The starting design was an antibody Fv set against the oxalurate catabolism protein HpxZ, with its heavy chain (HC) loops gathered around a helix and its light chain (LC) reaching the neighboring loops.

Target: MLPDDVNQADVLADVTAAFYRYEKALTGNDVAVLDELFWHDEKTVRYGAGENLYGIEEIRAFRLARPSAGLDRALRNTVITTYGHDMAVASTEFTRTGSTKIGRQMQTWVKMPEGWRIVAAHVSLMSE

Starting design: VH: QVQLQQSGPRLVRPSQTLSLTCAISGDASPGGILAYSWIRQSPSRGLEWLGRTLPFKRPLNDYAVSVKSRITVNPDTSRNQFTLQLNSVTPEDTALYYCARIDFLLTGNERVERIYWGQGTLVTVSS VL: QSALTQPASVSGSPGQSITISCTGTSSDVDILVAVNWYQQHPDKAPKVLLYENSKRPSGVSSRFSGSKSGNTASLTISGLQAEDQADYHCSSLADSWEYVFGGGTKLTVL

Predicted structure:
């Protein structure tokens, strides 16, 4: 992979669309799209603010075990970078209504045969 | 029908470890996921959530801050049971202890919870 | 000290409606999240009346309803009956991802 392949316009546009499709699904609680956009594999990893999830089955189970309330959020300082034609990192900060904490999210996206998918994700909260 | 049966000692001496077991029977295989919890109740503090485990391959445990340094909740899915260990007990740990199982299901577009409680075990901590 | 405040007791007559409040009392509970309500008769385990603020499990009477606004949740019991005499508890998910309970409310049916 050559460094000149960073942020090619068509690749960046595709990943940006997938990222905001995920965001719309999250805030609208569209479970089918949330499940679609995570890679369906035992190697998929999600580290949340208080939990570590290994594989798609744990990610699905945890999504079901958490209440749907409190999912609304506003994004800021979103940075999406693509590397070649099949890998990207999407990073953002977020706030939630009623909370004074600042959330941070990083996602690794890979273009799979079925489309762009999250293969790793990390969410943390900035406590003061 | 899911039923939870608790077992364990009813008298524990200060500084010892309190160990309780919750055995589950009548389990059907629902399409959802399970969590196992321990809750205790005392006149001075009311209901008090102690901790929870989701029995994944690497169990996901959450413990109350007040007991986090002393508590372990262990799933044993092969025996269809789970346990509580609370180390270094004092008389302030005297309480009625409940185990609970929570089934999380997705029915259509709606998330549903079903919670099952054990019968309760009164544990006294004294010399 | 309980992170959620409930009145210690409430009373009502058969057929009346009563409301039990549950209010966040610390910085650890800025707002209530996924409030549950439990009914507990003497010498019995608690029973879930409502979860996620207002959802009723199968088999729970529609006389029980719930609402939430900011850091205060309410359980309303309409058409009060003698068998409603019990202790009532609320819970919420705290910022630290632990569940916290209120101190409980004793309901007396006169």
């Amino acid at each position: 992979m050559l460094p000149d392949d960073v942020n090619q316009a068509d690749v960046l546009a595709d990943v940006t669309a997938a990222f905001y499709r995920y965001e719309k699904a999250l805030t609208g609680n569209d479970v089918a799209v949330l499940d679609e956009l995570f890679w369906h594999d035992e190697k998929t990893v999600r580290y949340g603010a208080g939990e570590n999830l290994y594989g798609i089955e744990e990610i699905r189970a945890f999504r079901l075990a958490r209440p749907s309330a409190g999912l609304d959020r506003a994004l800021r300082n979103t940075v999406i970078t693509t590397y070649g034609h099949d890998m990207a990192v999407a990073s953002t900060e977020f706030t939630r209504t009623g909370s004074t904490k600042i959330g941070r999210q990083m996602q690794t996206w890979v273009k799979m045969p079925e489309g762009w998918r999250i293969v790793a994700a990390h969410v943390s909260l900035m406590s003061e | 029908q899911v039923q939870l049966q608790q077992s364990g000692p009813r008298l524990v001496r200060p500084s010892q470890t309190l160990s309780l077991t919750c055995a589950i029977s009548g389990d059907a295989s629902p399409g959802g996921i399970l969590a196992y919890s321990w809750i205790r109740q005392s006149p001075s503090r009311g209901l008090e959530w102690l901790g929870r485990t989701l029995p994944f391959k690497r169990p996901l445990n959450d413990y109350a801050v007040s007991v986090k340094s002393r508590i372990t909740v262990n799933p044993d899915t092969s025996r269809n049971q789970f346990t509580l260990q609370l180390n270094s007990v004092t008389p302030e740990d005297t309480a009625l202890y409940y185990c609970a199982r929570i089934d999380f299901l997705l029915t259509g577009n709606e998330r549903v919870e079903r919670i099952y409680w054990g019968q309760g075990t009164l544990v006294t901590v004294s010399s | 000290q309980s992170a959620l405040t409930q009145p210690a007791s409430v009373s009502g007559s058969p057929g009346q409606s009563i409301t039990i409040s549950c209010t966040g009392t610390s910085s650890d509970v800025d707002i209530l999240v996924a409030v549950n309500w439990y009914q507990q008769h003497p010498d019995k385990a608690p029973k879930v009346l409502l979860y996620e603020n207002s959802k009723r499990p199968s088999g729970v009477s529609s006389r029980f309803s719930g609402s939430k606004s900011g850091n205060t949740a309410s359980l309303t019991i309409s058409g009060l009956q003698a068998e409603d005499q019990a202790d009532y508890h609320c819970s919420s998910l705290a910022d630290s991802w632990e569940y916290v309970f209120g101190g409980g409310t004793k309901l007396t049916v006169l």

Every structure and every verdict on binding here came from prediction rather than measurement. Numbering is sequential along each chain, and residues without an HC or LC prefix belong to the target.

HC I33, HC F56, HC L60, HC F104 and HC L106 lined the helix from E58 to A65, while HC R111 hydrogen-bonded to the backbone at its end. LC A34 and LC E52 flanked P67, and LC W97 lay against E51, F62 and R66.

Round 1 tried HC F56L, which was predicted to bind far better and was carried forward. The leucine covered E58 and A61, as the phenylalanine had. Around it, HC L54 reached A61, HC R58 bonded to the N52 backbone and HC I33 shifted from A65 to L64, although HC L60 left E51 and F62. The smaller side chain may have let the loop settle more comfortably against the helix.

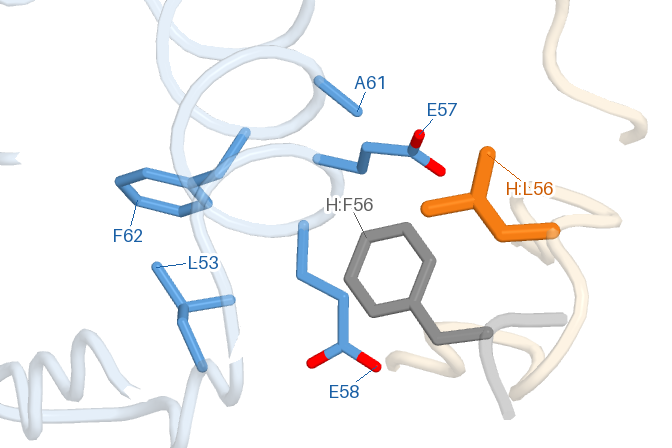
HC F56L near E58 and A61, with the old side chain gray, the new one orange and target residues blue. Dashes in these pictures mark polar contacts in a single prediction; a bond that most other predictions lack is treated as absent in the text.

In round 2, LC A94T left predicted binding about the same and was not kept. The alanine had no steady contact, and the threonine only grazed R66, apparently adding little.

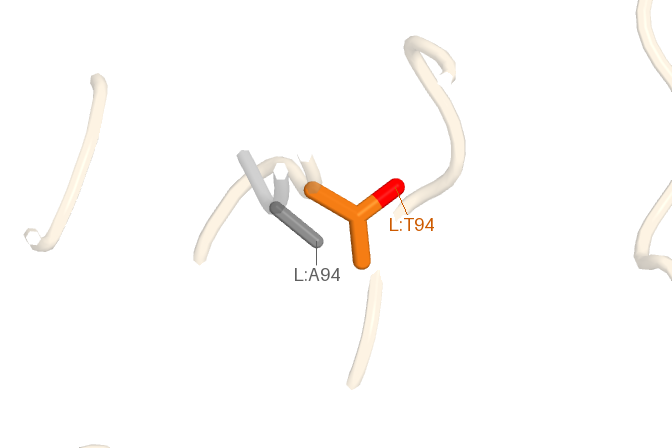
LC A94T, with no target residue close enough to be drawn.

Round 3 combined HC L56N with HC R111Q, giving a far poorer predicted binder. The asparagine lost E58 and scarcely reached A61. The glutamine bonded to N29 and the R63 backbone, but gave up the arginine's backbone bonds to L64 and A65 and its packing against L64 and P67. Both sites lost packing, so either could have been responsible.

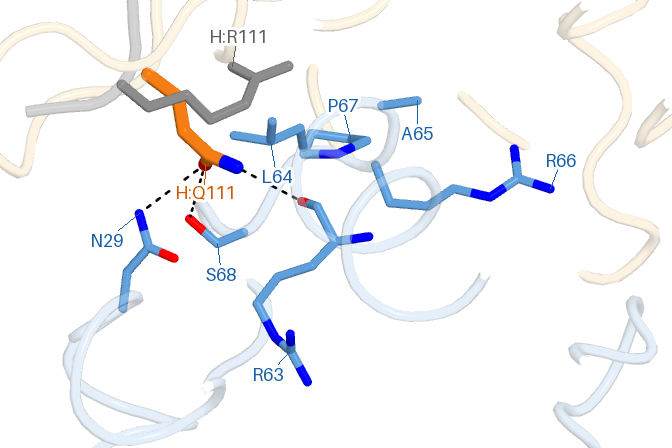
HC R111Q beside N29 and the stretch from R63 to S68.

The mutation in round 4, LC W97N, was computed to be favorable and joined the best design so far. The tryptophan had rested against R66 and bonded to it through its own backbone, whereas the asparagine hydrogen-bonded to E51. HC R52 lost a close like-charge approach to R66 and bonded to the A65 backbone, while HC N109 gained bonds to D30 and the V31 backbone. A small amide plausibly suited this charged patch better than a bulky ring.

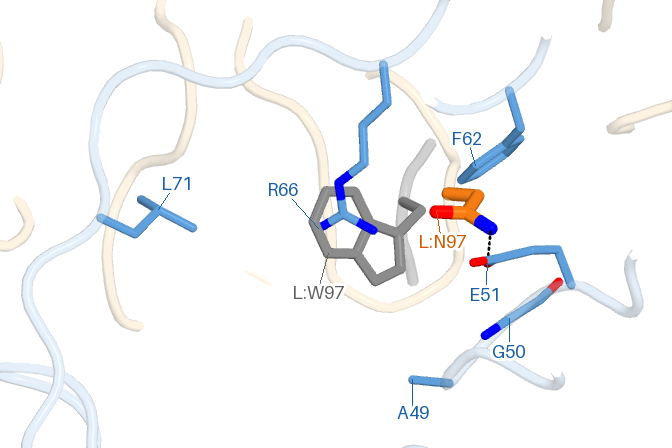
LC W97N among G50, E51, F62 and R66.

For HC N109R with LC Y99L in round 5, the predicted effect was neutral, and neither was retained. The arginine merely brushed D30, forfeiting bonds to that residue and to the V31 and A32 backbone. The leucine lost the tyrosine's faint contact with A65 and P67. The contacts did not explain why these losses cost so little.

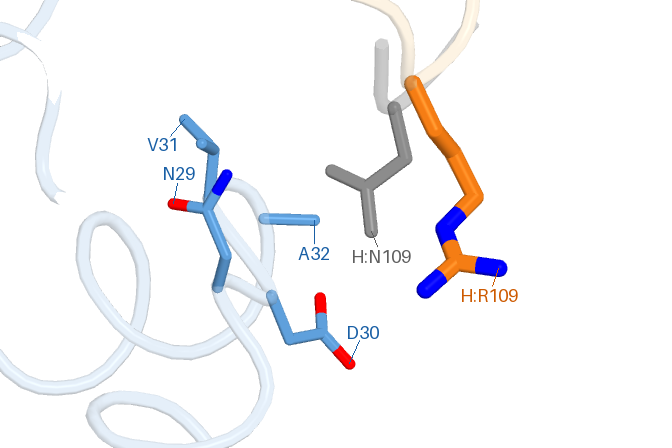
HC N109R next to D30, V31 and A32.

Round 6 paired HC F104I with HC R111Q, and the design was predicted to bind worse. The isoleucine kept L64 but lost A65, and the glutamine still lay against L64 without the backbone bond or the P67 contact. Shorter side chains probably covered the helix end less well. HC R111Q had now featured in two setbacks, though never alone.

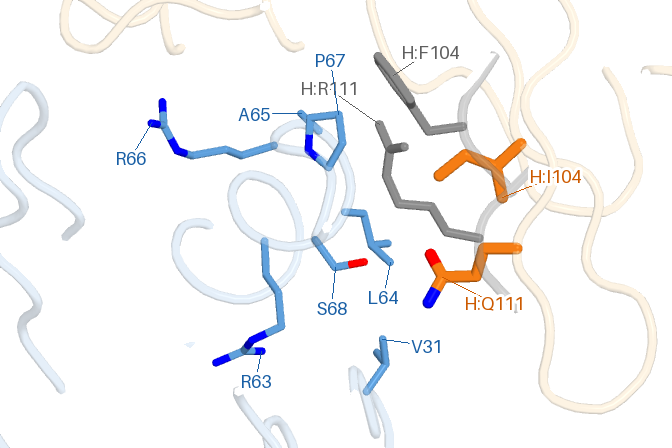
HC F104I and HC R111Q around L64, A65 and P67.

LC V33N, in round 7, made no appreciable difference to predicted binding and was set aside. Packing moved from L71 to A69, seemingly an even trade within one target loop.

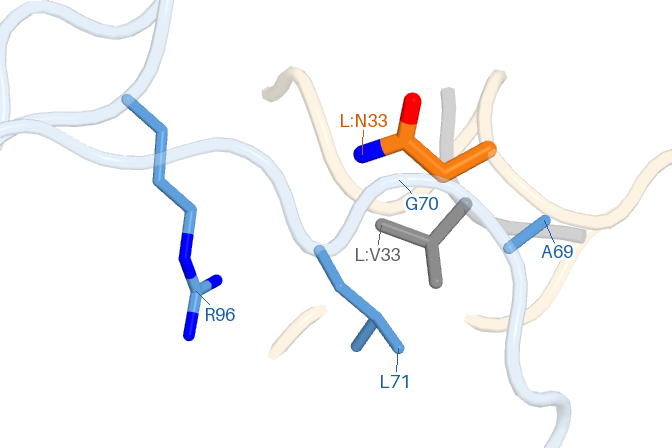
LC V33N near A69, G70 and L71.

Round 8 tested HC L54I together with LC V33N, and the prediction stayed level with the best design so far. The leucine's packing against A61 and A65 dwindled to a light touch on A65, and the asparagine skimmed A69, G70 and R96 instead of resting on L71. Both sites seemed to tolerate looser contact.

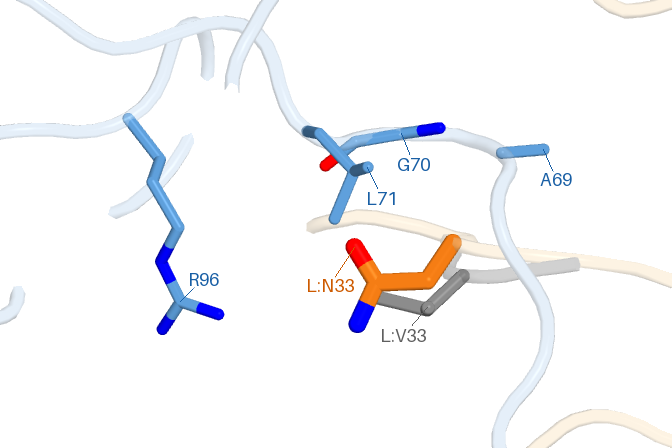
LC V33N with A69, G70, L71 and R96.

In round 9, HC L60V with LC I31E had a negative predicted effect. The valine held L53 and E58 but fell short of F62. The isoleucine had lain against R96 and G98, while the glutamate made only glancing contacts there and formed no salt bridge with R96. Reduced packing at either site could account for the decline.

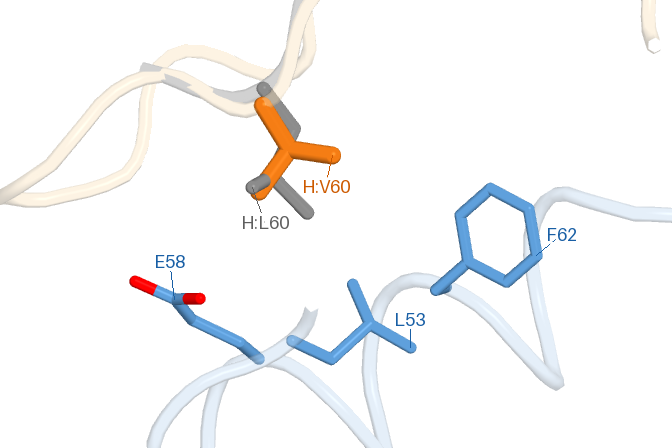
HC L60V facing L53, E58 and F62.

Round 10 brought LC A94T and LC Y99V together, producing a better predicted binder, and both were carried forward. Where the alanine had made no steady contact, the threonine's backbone bonded to R66. The valine dropped the tyrosine's marginal contacts with A65 and P67. Removing that ring may have helped the loop reposition, but LC A94T had been neutral in an earlier background and LC Y99V was not tested alone, so the credit belonged to the pair.

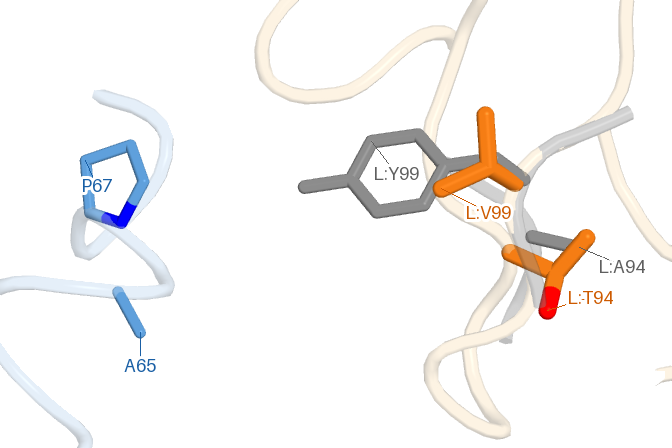
LC A94T and LC Y99V, shown with A65 and P67.

HC T107V and LC V33N, in round 11, were computed to be neutral and were not adopted. Neither side chain at HC 107 engaged the target steadily. The asparagine exchanged slight contacts with R66 and A69 for packing against L71, and LC D95 gained a salt bridge to R66, without evident benefit.

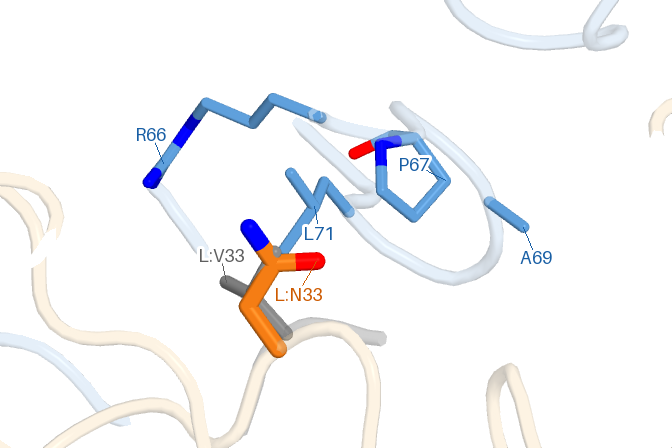
LC V33N beside R66, A69 and L71.

Round 12 applied HC L54I and LC V33N to the updated design, with predicted binding again essentially unchanged. The isoleucine loosened contact with A65, while the asparagine settled against L71. Small losses and gains may have cancelled, and the best design so far stood.

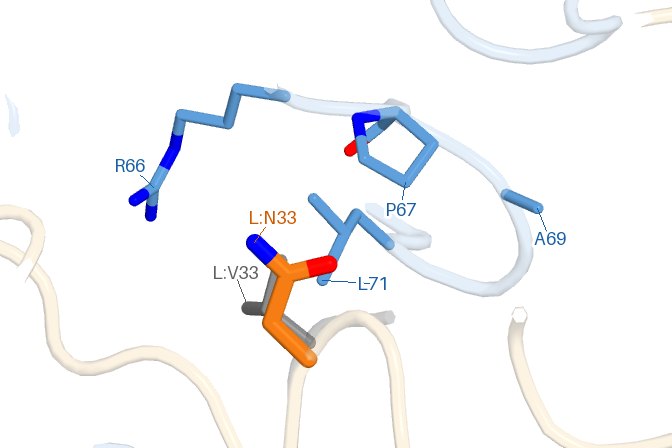
LC V33N near R66, P67, A69 and L71.

With LC S27W in round 13, the design was predicted to bind about as well, and the serine stayed. The backbone bond to K101 persisted, the ring added packing against that lysine, and LC D30 formed a salt bridge with it. Extra contact with a flexible lysine was perhaps worth little.

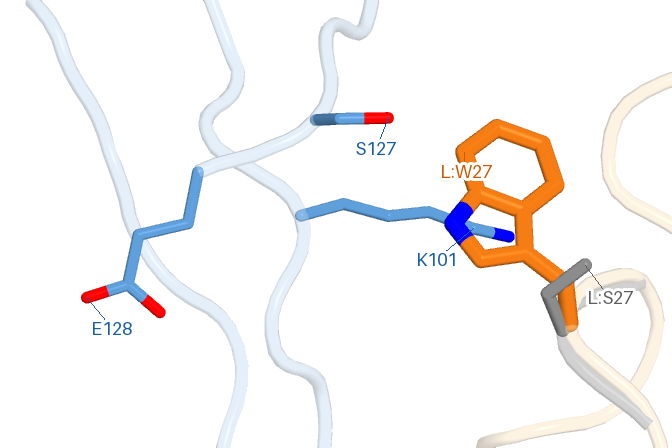
LC S27W alongside K101, S127 and E128.

Round 14 joined HC L60V to HC L106F and was computed to be strongly unfavorable. The valine kept L53 and E58, while the phenylalanine retained V31 but lost L64. HC F104 also left L64, and HC N109 lost bonds to D30 and the V31 backbone. The larger ring may have displaced its loop, although HC L60V had also been present in the round 9 decline and could not be cleared.

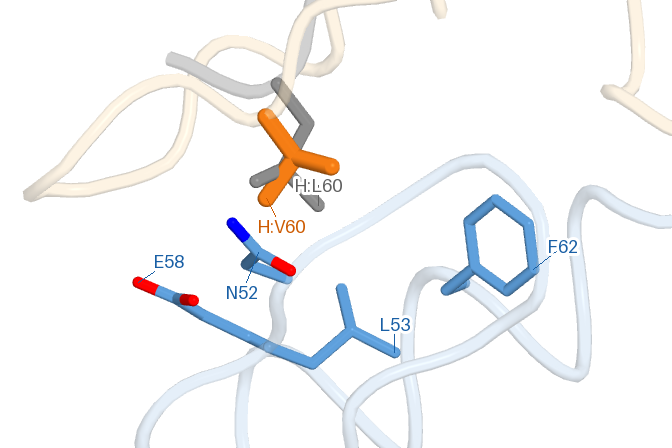
HC L60V with N52, L53, E58 and F62.

LC A34W, in round 15, yielded a poorer predicted binder. The alanine had touched only P67, whereas the tryptophan spread across N29, P67, S68 and A69 and bonded to the P67 backbone. However, LC E52 lost P67 and HC N109 lost its V31 backbone bond, suggesting that the ring won its contacts by crowding its neighbors.

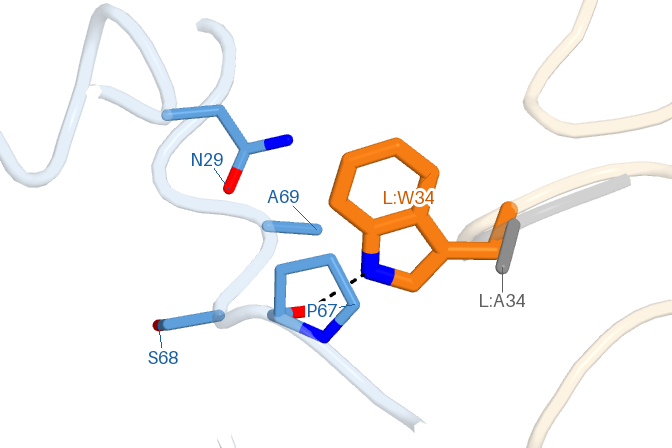
LC A34W among N29, P67, S68 and A69.

Round 16 tried HC L60I, whose predicted effect was negligible, so the leucine remained. Packing shifted from L53 and E58 to F62, apparently an equivalent placement for a side chain of the same size.

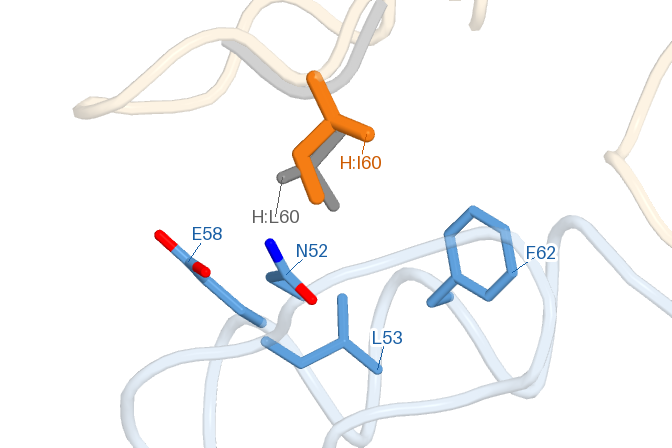
HC L60I near L53, E58 and F62.

The best design overall came from round 10 and carried HC F56L, LC A94T, LC W97N and LC Y99V. It was predicted to bind far better than the start, with a confidently modelled interface.

Final design: VH: QVQLQQSGPRLVRPSQTLSLTCAISGDASPGGILAYSWIRQSPSRGLEWLGRTLPLKRPLNDYAVSVKSRITVNPDTSRNQFTLQLNSVTPEDTALYYCARIDFLLTGNERVERIYWGQGTLVTVSS VL: QSALTQPASVSGSPGQSITISCTGTSSDVDILVAVNWYQQHPDKAPKVLLYENSKRPSGVSSRFSGSKSGNTASLTISGLQAEDQADYHCSSLTDSNEVVFGGGTKLTVL

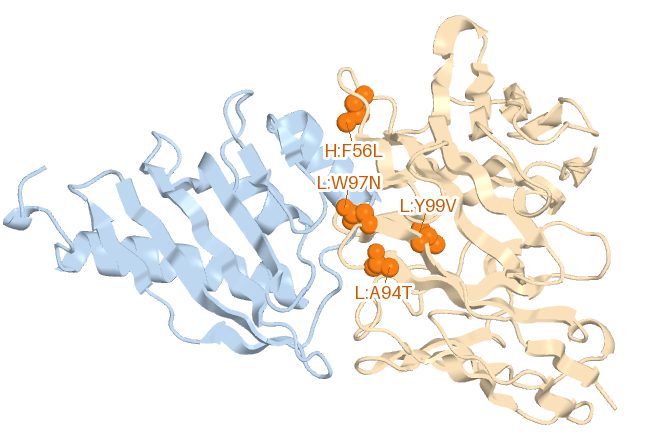
The final complex, with the target pale blue, the binder pale orange and side chains that differ from the start as orange spheres.

The predictions favored close, appropriately sized nonpolar cover along the E58 to A65 helix, most clearly leucine over phenylalanine at HC 56. They also supported keeping leucine or isoleucine at HC 60, phenylalanine at HC 104, leucine at HC 106, arginine at HC 111 for the helix end, and isoleucine at LC 31 against R96 and G98. The setbacks at these positions all came from paired mutations, so HC L56N, HC L60V, HC F104I, HC L106F, HC R111Q and LC I31E warranted caution without being individually to blame.

Near E51 and R66, the predictions favored a compact light chain loop able to hydrogen-bond, with asparagine at LC 97 and threonine at LC 94 paired with valine at LC 99. Beside P67, they favored keeping LC 34 small and avoiding tryptophan, despite the extra contacts it offered.